The surface of the bacterial rRNA maturation RNase YbeY that this nanobody covers spans several strands, their neighboring loops and a helical face that mixes charged and hydrophobic side chains. The structures and binding effects described here all come from computation, and none is an experimental finding.

Target sequence: MLNIVSSSRYKINRKLVKTVFSEVLTGYGIPDNAIFNLIFVGKKKMKDISAKYKKENVALPVLSFAYNDRMKNPDSESPFGEIFICYPQAVLLAAERQKKVDIIMTQLIKHGIENILK

Starting nanobody (VHH) sequence: EVQLVESGGGLVQAGGSLRLFCAASGFTFSNYVMAWLRQAPGKRREWVAMINPSGETYFADSVKDRFTISRDNAKNTVSLQMNSLKPEDTAIYFCAAQPADSGGFRLSDWHWGQGTQVTVSS

In silico complex, binder last:
Amino acid sequence: MLNIVSSSRYKINRKLVKTVFSEVLTGYGIPDNAIFNLIFVGKKKMKDISAKYKKENVALPVLSFAYNDRMKNPDSESPFGEIFICYPQAVLLAAERQKKVDIIMTQLIKHGIENILK
Amino acid sequence: EVQLVESGGGLVQAGGSLRLFCAASGFTFSNYVMAWLRQAPGKRREWVAMINPSGETYFADSVKDRFTISRDNAKNTVSLQMNSLKPEDTAIYFCAAQPADSGGFRLSDWHWGQGTQVTVSS
Repeated sequence: MLNIVSSSRYKINRKLVKTVFSEVLTGYGIPDNAIFNLIFVGKKKMKDISAKYKKENVALPVLSFAYNDRMKNPDSESPFGEIFICYPQAVLLAAERQKKVDIIMTQLIKHGIENILK
Repeated sequence: EVQLVESGGGLVQAGGSLRLFCAASGFTFSNYVMAWLRQAPGKRREWVAMINPSGETYFADSVKDRFTISRDNAKNTVSLQMNSLKPEDTAIYFCAAQPADSGGFRLSDWHWGQGTQVTVSS
């Protein structure tokens, strides 16, 4: 199950996002009751996340994290994984590559999911 | 000591409304991101809504257009207005907080309340 969290100011093709998510999970045989959070953020928040977890002072376009339910998260109620996408950086990357934002978004989401599963 | 105390939970009919409140103390409230998460029976916790110090709001798709989050920096409270409630909204609702500049996103990076039960009957 994909829990999408976003500001109303971001234009997100939710049908496409859910299709990409389902296709990738099916390819890896992950149960449909596994919870993934997909969180769209701005540059400031992503820069803060990047600094804390990657020691980089830039807003990366995507970051993702797997949870180890037993060993690293004592509340046992953690999601399977979380994917953060910096919406402004995705738009900039689409412009740089002369592609539609939807295409870049698909690539970022797929990479984020695969990083959690591998 | 950081403390978060939720209130306003209860039993409500499908299609009804509830307003949850979280009273915060022990930190500079205006510098914190405030959030609501929920946990349904047998499920993992999921994000519901967030509000940053500037008042910018974020919502899970499952609740957008039905839920509203607001903060009152003078009273150190955050609230969640829940409209058009569905049985799927049945859960324990948790208030959570972290400094706006911390960059933390793991559940252990947040301060938590004890939760308030919301039950939506069909």

Residues are numbered sequentially along each chain, without an antibody numbering scheme. Each design is built from and compared with the template, the best design so far.

## Design 1: Gly104 and Arg106

Isoleucine stands in place of both Gly104 and Arg106 in the binder's CDR3 loop. The glycine grazes target Lys45, Lys52 and Tyr53, and the arginine rests against target Tyr67. The model expects binding to rise, and this design becomes the template.

Ile106 lies against target Tyr53, while Ile104 makes only light contact. Elsewhere, binder Trp47 and Leu107 gain packing, and binder Gln98 loses its hydrogen bond to target Lys45. Added hydrophobic surface probably suits this aromatic patch, but neither substitution can be credited alone.

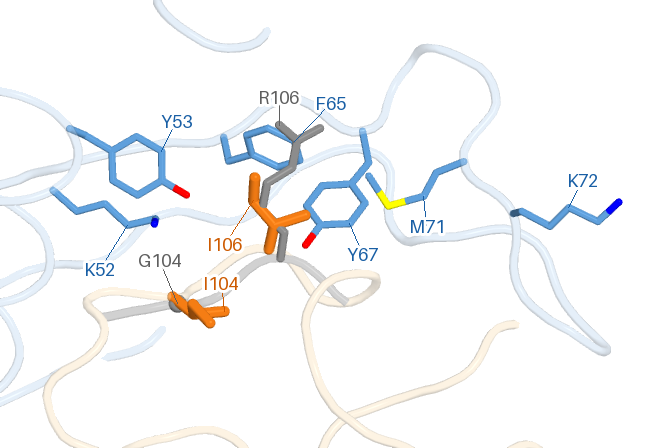
Isoleucine in place of Gly104 and Arg106, with old side chains gray, new ones orange and target residues, including Lys52, Tyr53 and Tyr67, blue. Only one of the repeated predictions is pictured each time, with dashes for its possible hydrogen bonds; only those that persist from model to model count as bonds in the text.

## Design 2: Ser102

The binder is changed by arginine in place of Ser102, a CDR3 residue that brushes target Lys52. Severe impairment of binding is predicted, and the model cannot place the nanobody reliably. A long, positive side chain may be repelled by the lysine.

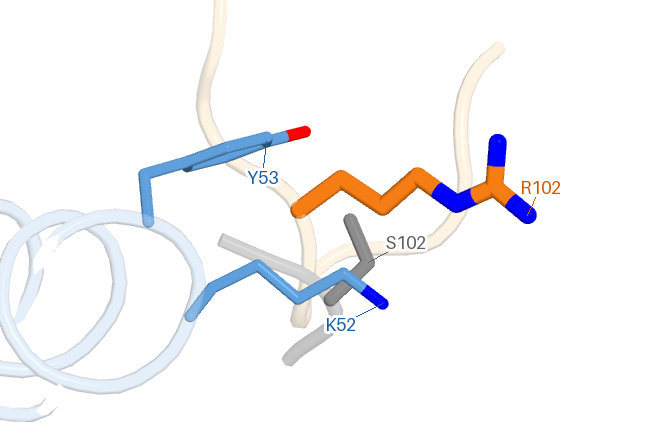
Arginine in place of Ser102, with target Lys52 and Tyr53.

## Design 3: Ile106

Asparagine goes in place of binder Ile106, which lies against target Tyr53. Per the model, binding moves sharply downward, and no dependable complex emerges. A small polar amide is probably a poor substitute for hydrocarbon beside the aromatic ring.

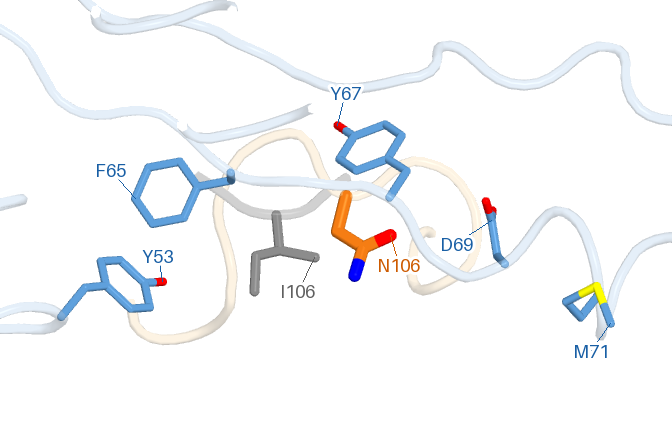
Asparagine in place of Ile106, with target Tyr53, Phe65 and Tyr67.

## Design 4: Asp101

With histidine in place of Asp101, a CDR3 residue that skims target Asp48, predicted affinity is compromised. The histidine hydrogen-bonds to Asp48, while binder Arg44 loses its packing against target Glu77. A new hydrogen bond need not bring a net gain; the aspartate may help to shape its own loop.

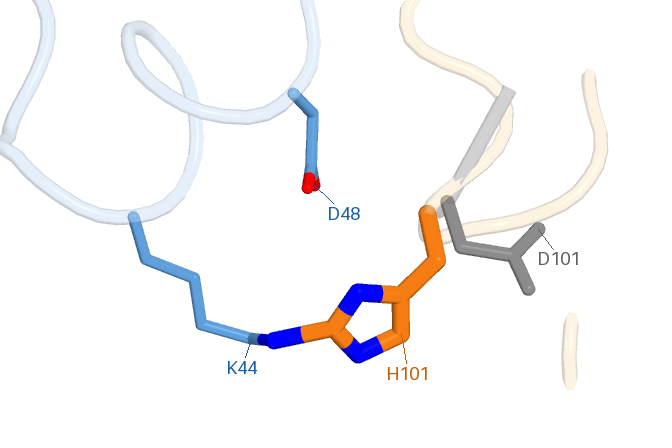
Histidine in place of Asp101, with target Lys44 and Asp48.

## Design 5: Ile106

Valine in place of binder Ile106 shortens the side chain that meets target Tyr53. Against the template, computed binding is far weaker, and the binding geometry is uncertain. Since valine is only one carbon smaller, the position seems to need reach as well as hydrophobicity.

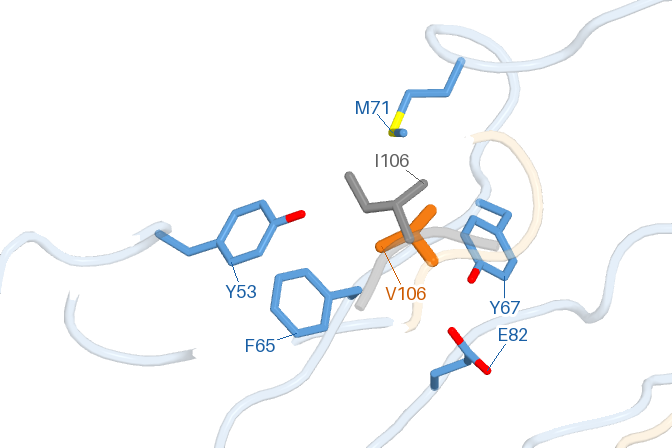
Valine in place of Ile106, with target Tyr53, Phe65 and Tyr67.

## Design 6: Glu56 and Gly103

The binder carries tryptophan in place of both Glu56 and Gly103. The glutamate, in CDR2, forms a salt bridge with target Arg9, and the glycine, in CDR3, lightly contacts target Asp48, Ile49, Lys52 and Tyr53. The model expects binding to fall steeply and finds no convincing arrangement. Loss of the charge pair, crowding at the helix or both could be responsible.

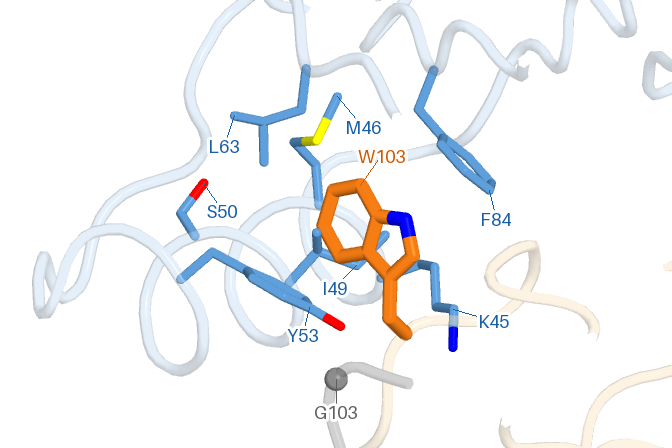
Tryptophan in place of Gly103, laid onto the template's pose, with target Lys45, Ile49, Tyr53 and Phe84.

## Design 7: Val33

The binder's CDR1 receives tryptophan in place of Val33, which has no consistent contact with YbeY. A large enhancement of binding is predicted, and this design becomes the template.

Trp33 lies against target Lys45, binder Gln98 regains its hydrogen bond to that lysine, and binder Ile104 settles against target Lys52. The indole probably spans a gap that valine cannot, and its broad face suits both a lysine's hydrocarbon stem and its charged tip.

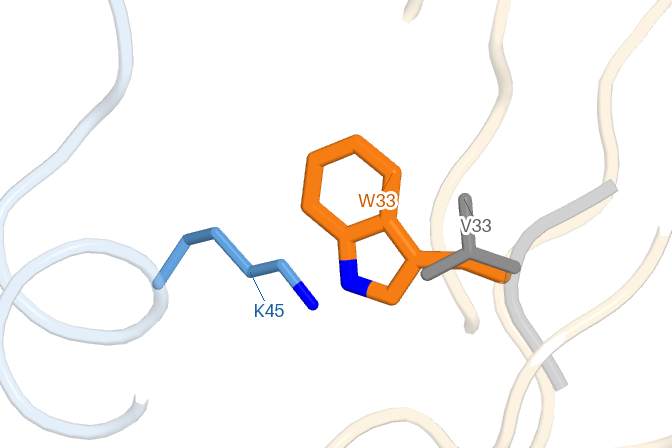
Tryptophan in place of Val33, with target Lys45.

## Design 8: Asp101

Serine goes in place of binder Asp101, at the fringe of target Asp48. Relative to the template, modelled binding moves far downward. The serine holds no steady contact, although hydrogen bonds appear elsewhere, including binder Trp47 to target Asn3 and binder Asp109 to target Tyr53. These contacts do not explain the loss.

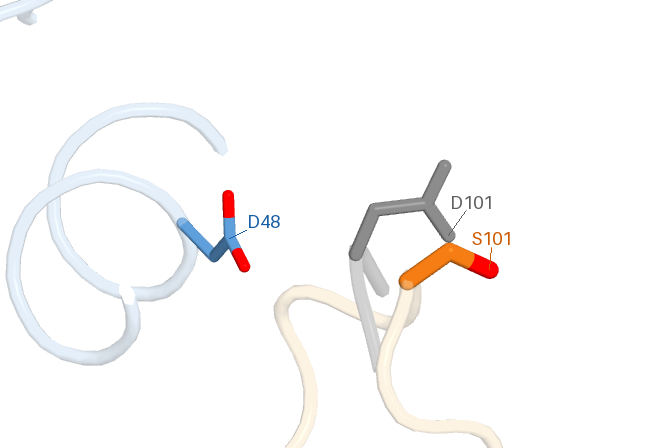
Serine in place of Asp101, with target Asp48.

## Design 9: Glu56 and Thr57

CDR2 takes aspartate in place of Glu56, the partner of target Arg9, and glutamine in place of Thr57, which grazes target Ser7. Predicted affinity is essentially unaltered, and the template stays.

Asp56 keeps the salt bridge, Gln57 brushes target Ser6 and Ser7, and binder Tyr58 gains a hydrogen bond to target Arg9. Either acid appears able to pair with the flexible arginine.

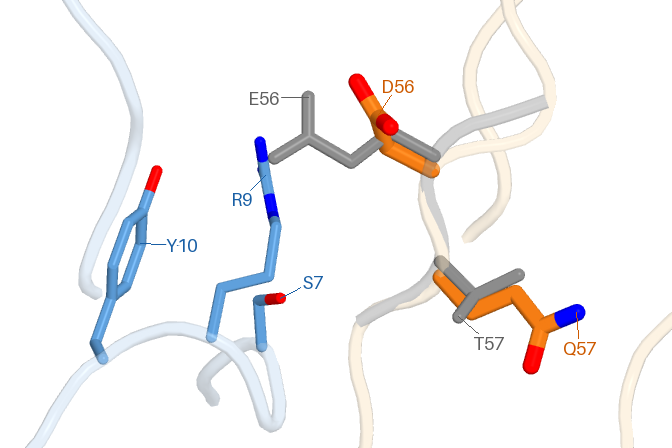
Aspartate in place of Glu56 and glutamine in place of Thr57, with target Ser7, Arg9 and Tyr10.

## Design 10: Thr57

Asparagine in place of binder Thr57 changes a residue in slight contact with target Ser7. Computed binding is about equivalent to that of the template, which is retained. The asparagine touches Ser7 just as lightly, suggesting that this side chain contributes little.

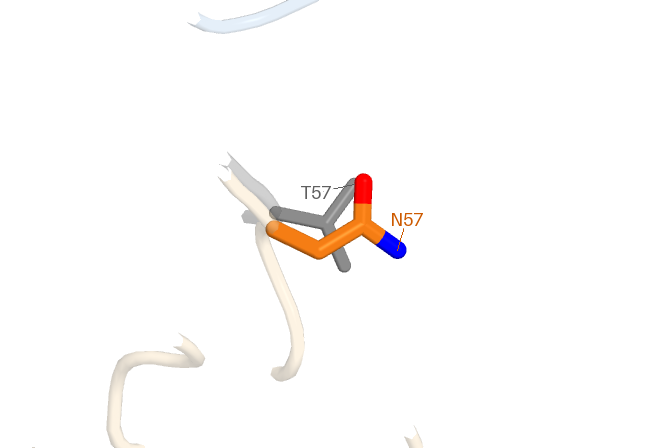
Asparagine in place of Thr57, with no target residue near enough to be drawn.

## Design 11: Glu56 and Phe105

The binder has tyrosine in place of Glu56, which pairs with target Arg9, and leucine in place of Phe105, a CDR3 residue seated on target Ile49 and Phe84. The model expects binding to fall greatly and leaves the complex poorly defined. Tyrosine cannot supply the salt bridge, a plausible cause, but the leucine's effect cannot be separated out.

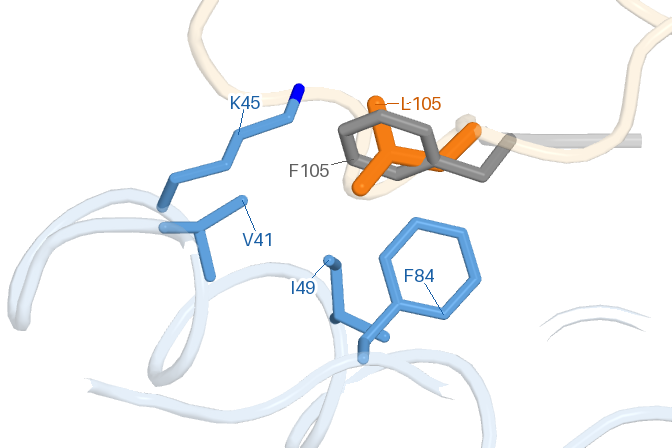
Leucine in place of Phe105, with target Val41, Lys45, Ile49 and Phe84.

## Design 12: Gly103

The binder is changed by leucine in place of Gly103, which skims the target helix from Lys45 to Tyr53. What follows in the model is severe impairment of binding, with no trustworthy placement. The loop probably passes too close to the helix for a bulky side chain, or needs a backbone shape that glycine allows.

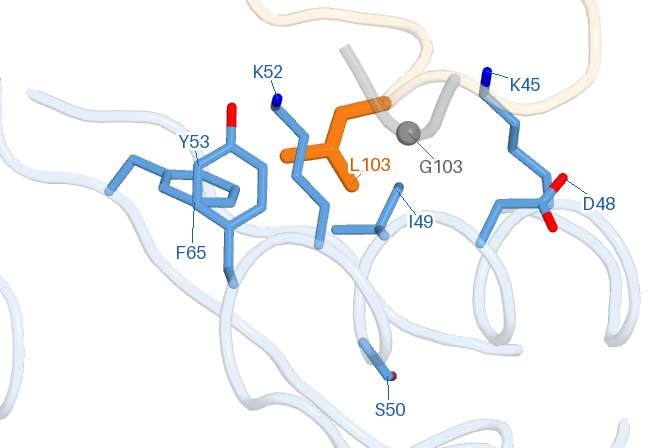
Leucine in place of Gly103, laid onto the template's pose, with target Asp48, Ile49, Lys52 and Tyr53.

## Design 13: Gln98

Glutamate goes in place of Gln98, the CDR3 residue that hydrogen-bonds to target Lys45. Per the model, binding moves downward. Glu98 makes no lasting contact and binder Ile104 loses its packing against target Lys52, although binder Ile106 gains target Tyr67. No salt bridge forms despite the opposite charges, perhaps because the carboxylate is harder than the amide to draw out of water.

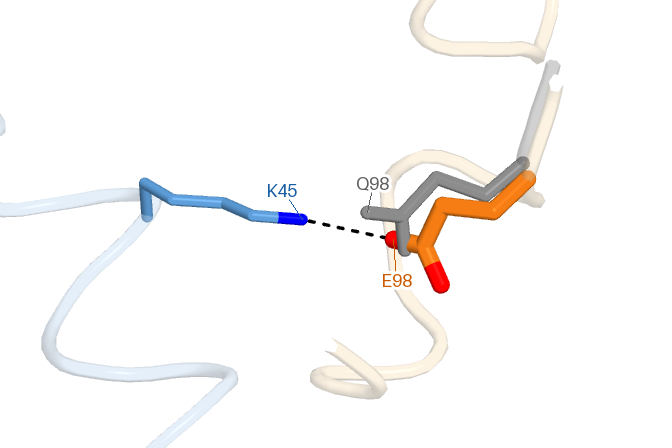
Glutamate in place of Gln98, with target Lys45.

## Design 14: Tyr58

With aspartate in place of Tyr58, a CDR2 residue covering target Ser6 and Ser7, predicted affinity is badly compromised. The model settles on no clear binding mode. A short, charged side chain presumably cannot replace the ring's flat packing surface.

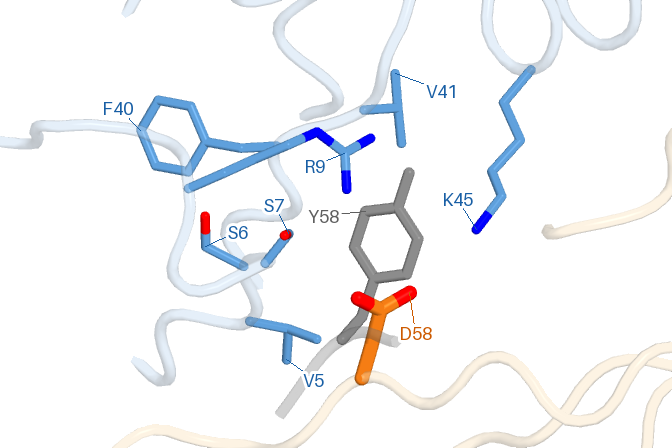
Aspartate in place of Tyr58, with target Ser6, Ser7 and Arg9.

## Design 15: Glu56 and Gly103

The binder carries isoleucine in place of Glu56, the acid facing target Arg9, and histidine in place of Gly103, which grazes the target helix around Ile49. Computed binding is far weaker than the template's, with no reliable geometry. The missing salt bridge and added bulk at the helix may both contribute.

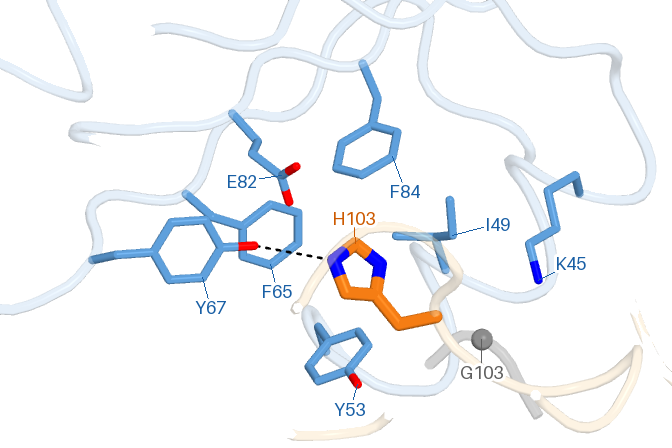
Histidine in place of Gly103, with target Ile49, Tyr53, Phe65 and Phe84.

## Design 16: Asp101

Lysine in place of binder Asp101 reverses a charge in light contact with target Asp48. The model expects binding to fall. The lysine only brushes Asp48 and forms no salt bridge. Histidine, serine and lysine all fare worse than aspartate, which suggests a role that the target contacts do not reveal.

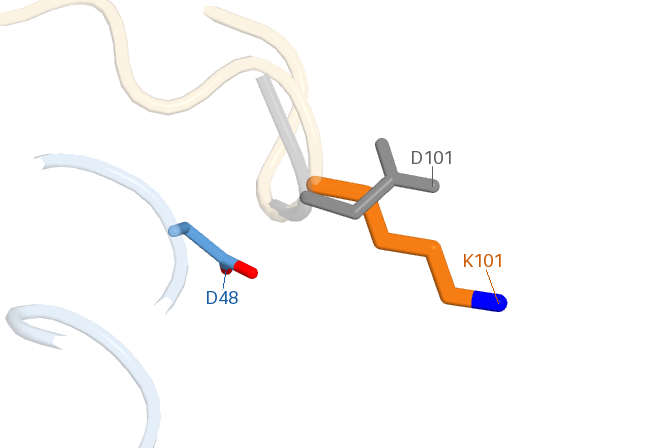
Lysine in place of Asp101, with target Asp48.

## Design 17: Trp33

The binder is changed by alanine in place of Trp33, which lies against target Lys45. Heavy impairment of binding is predicted, and the nanobody's position becomes uncertain. Like valine, alanine is probably too small to reach the lysine.

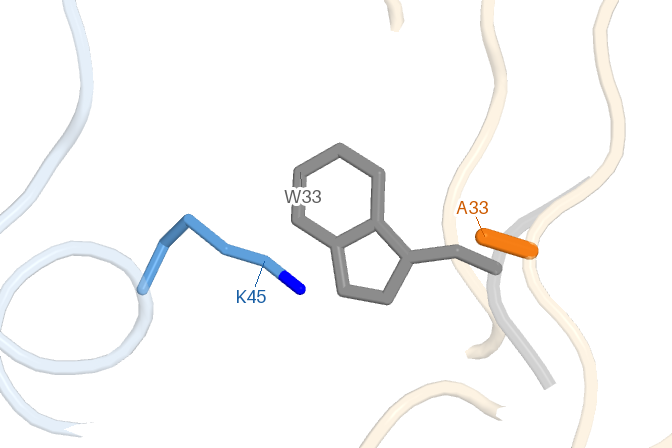
Alanine in place of Trp33, with target Lys45.

## Design 18: Tyr58 and Gln98

The binder takes glutamate in place of Tyr58, which covers target Ser6 and Ser7, and aspartate in place of Gln98, which hydrogen-bonds to target Lys45. Modelled binding moves sharply downward, without a credible complex. An acid at either position is unfavorable in Designs 13 and 14, so both substitutions may contribute.

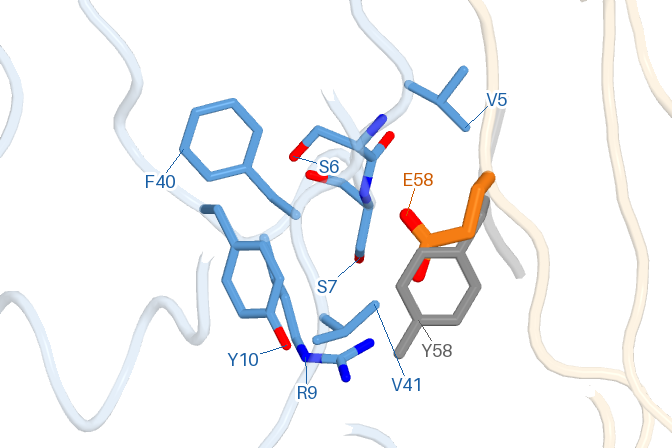
Glutamate in place of Tyr58, with target Ser6, Ser7 and Arg9.

## Design 19: Phe105

With valine in place of binder Phe105, which sits on target Ile49 and Phe84, predicted affinity is improved. This design becomes the template.

Val105 keeps those contacts, adds packing against target Tyr53 and Phe65, and makes a backbone hydrogen bond to Tyr53. Binder Ile106 also reaches target Tyr67. The compact side chain may let the loop seat more closely. Phenylalanine is thus dispensable, which suggests, without proving, that the loss in Design 11 comes from position 56.

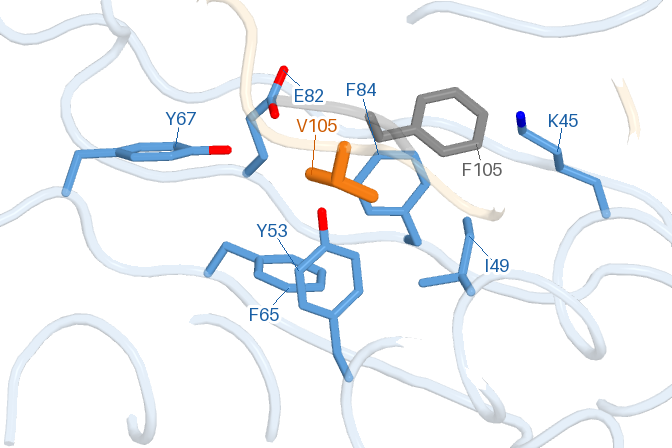
Valine in place of Phe105, with target Ile49, Tyr53, Phe65 and Phe84.

## What the predictions favor

The best design overall is Design 19, predicted to bind far better than the starting nanobody. It carries tryptophan in place of Val33, valine in place of Phe105, and isoleucine in place of Gly104 and Arg106.

Final sequence: EVQLVESGGGLVQAGGSLRLFCAASGFTFSNYWMAWLRQAPGKRREWVAMINPSGETYFADSVKDRFTISRDNAKNTVSLQMNSLKPEDTAIYFCAAQPADSGIVILSDWHWGQGTQVTVSS

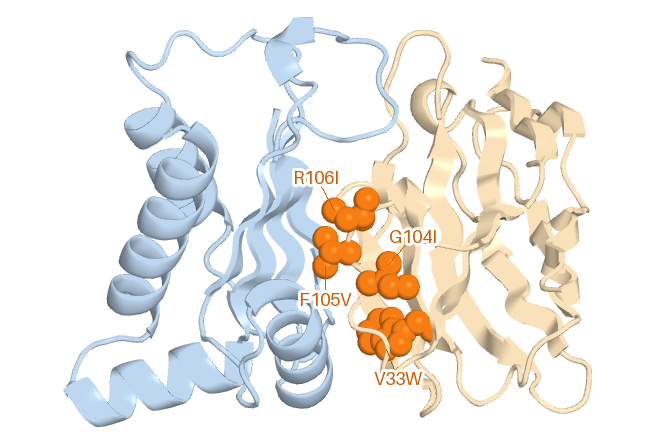
The final complex, with YbeY pale blue, the nanobody pale orange and side chains that differ from the start as orange spheres.

The predictions favor a hydrophobic CDR3 segment, with compact Val105 among target Ile49, Tyr53, Phe65 and Phe84, Ile106 against target Tyr53 and Tyr67, and Ile104 beside target Lys52. Target Lys45 is best served by a large aromatic at binder position 33 and a neutral amide at 98.

In CDR2, they favor an acid at 56 for target Arg9 and tyrosine at 58 over target Ser6 and Ser7, while position 57 tolerates other polar side chains. Binder Phe59 and Asp61 make backbone hydrogen bonds to target Ser6 and Ile4, and binder Trp47 hydrogen-bonds to target Glu82, although no substitution tests these residues.

Within the binder, the predictions argue against bulk at Gly103, arginine at 102, small side chains at 33 or 106, acids at 58 or 98, and replacing Asp101. A nearby opposite charge on YbeY is not sufficient reason for a substitution, and a residue in light contact is not necessarily free to change.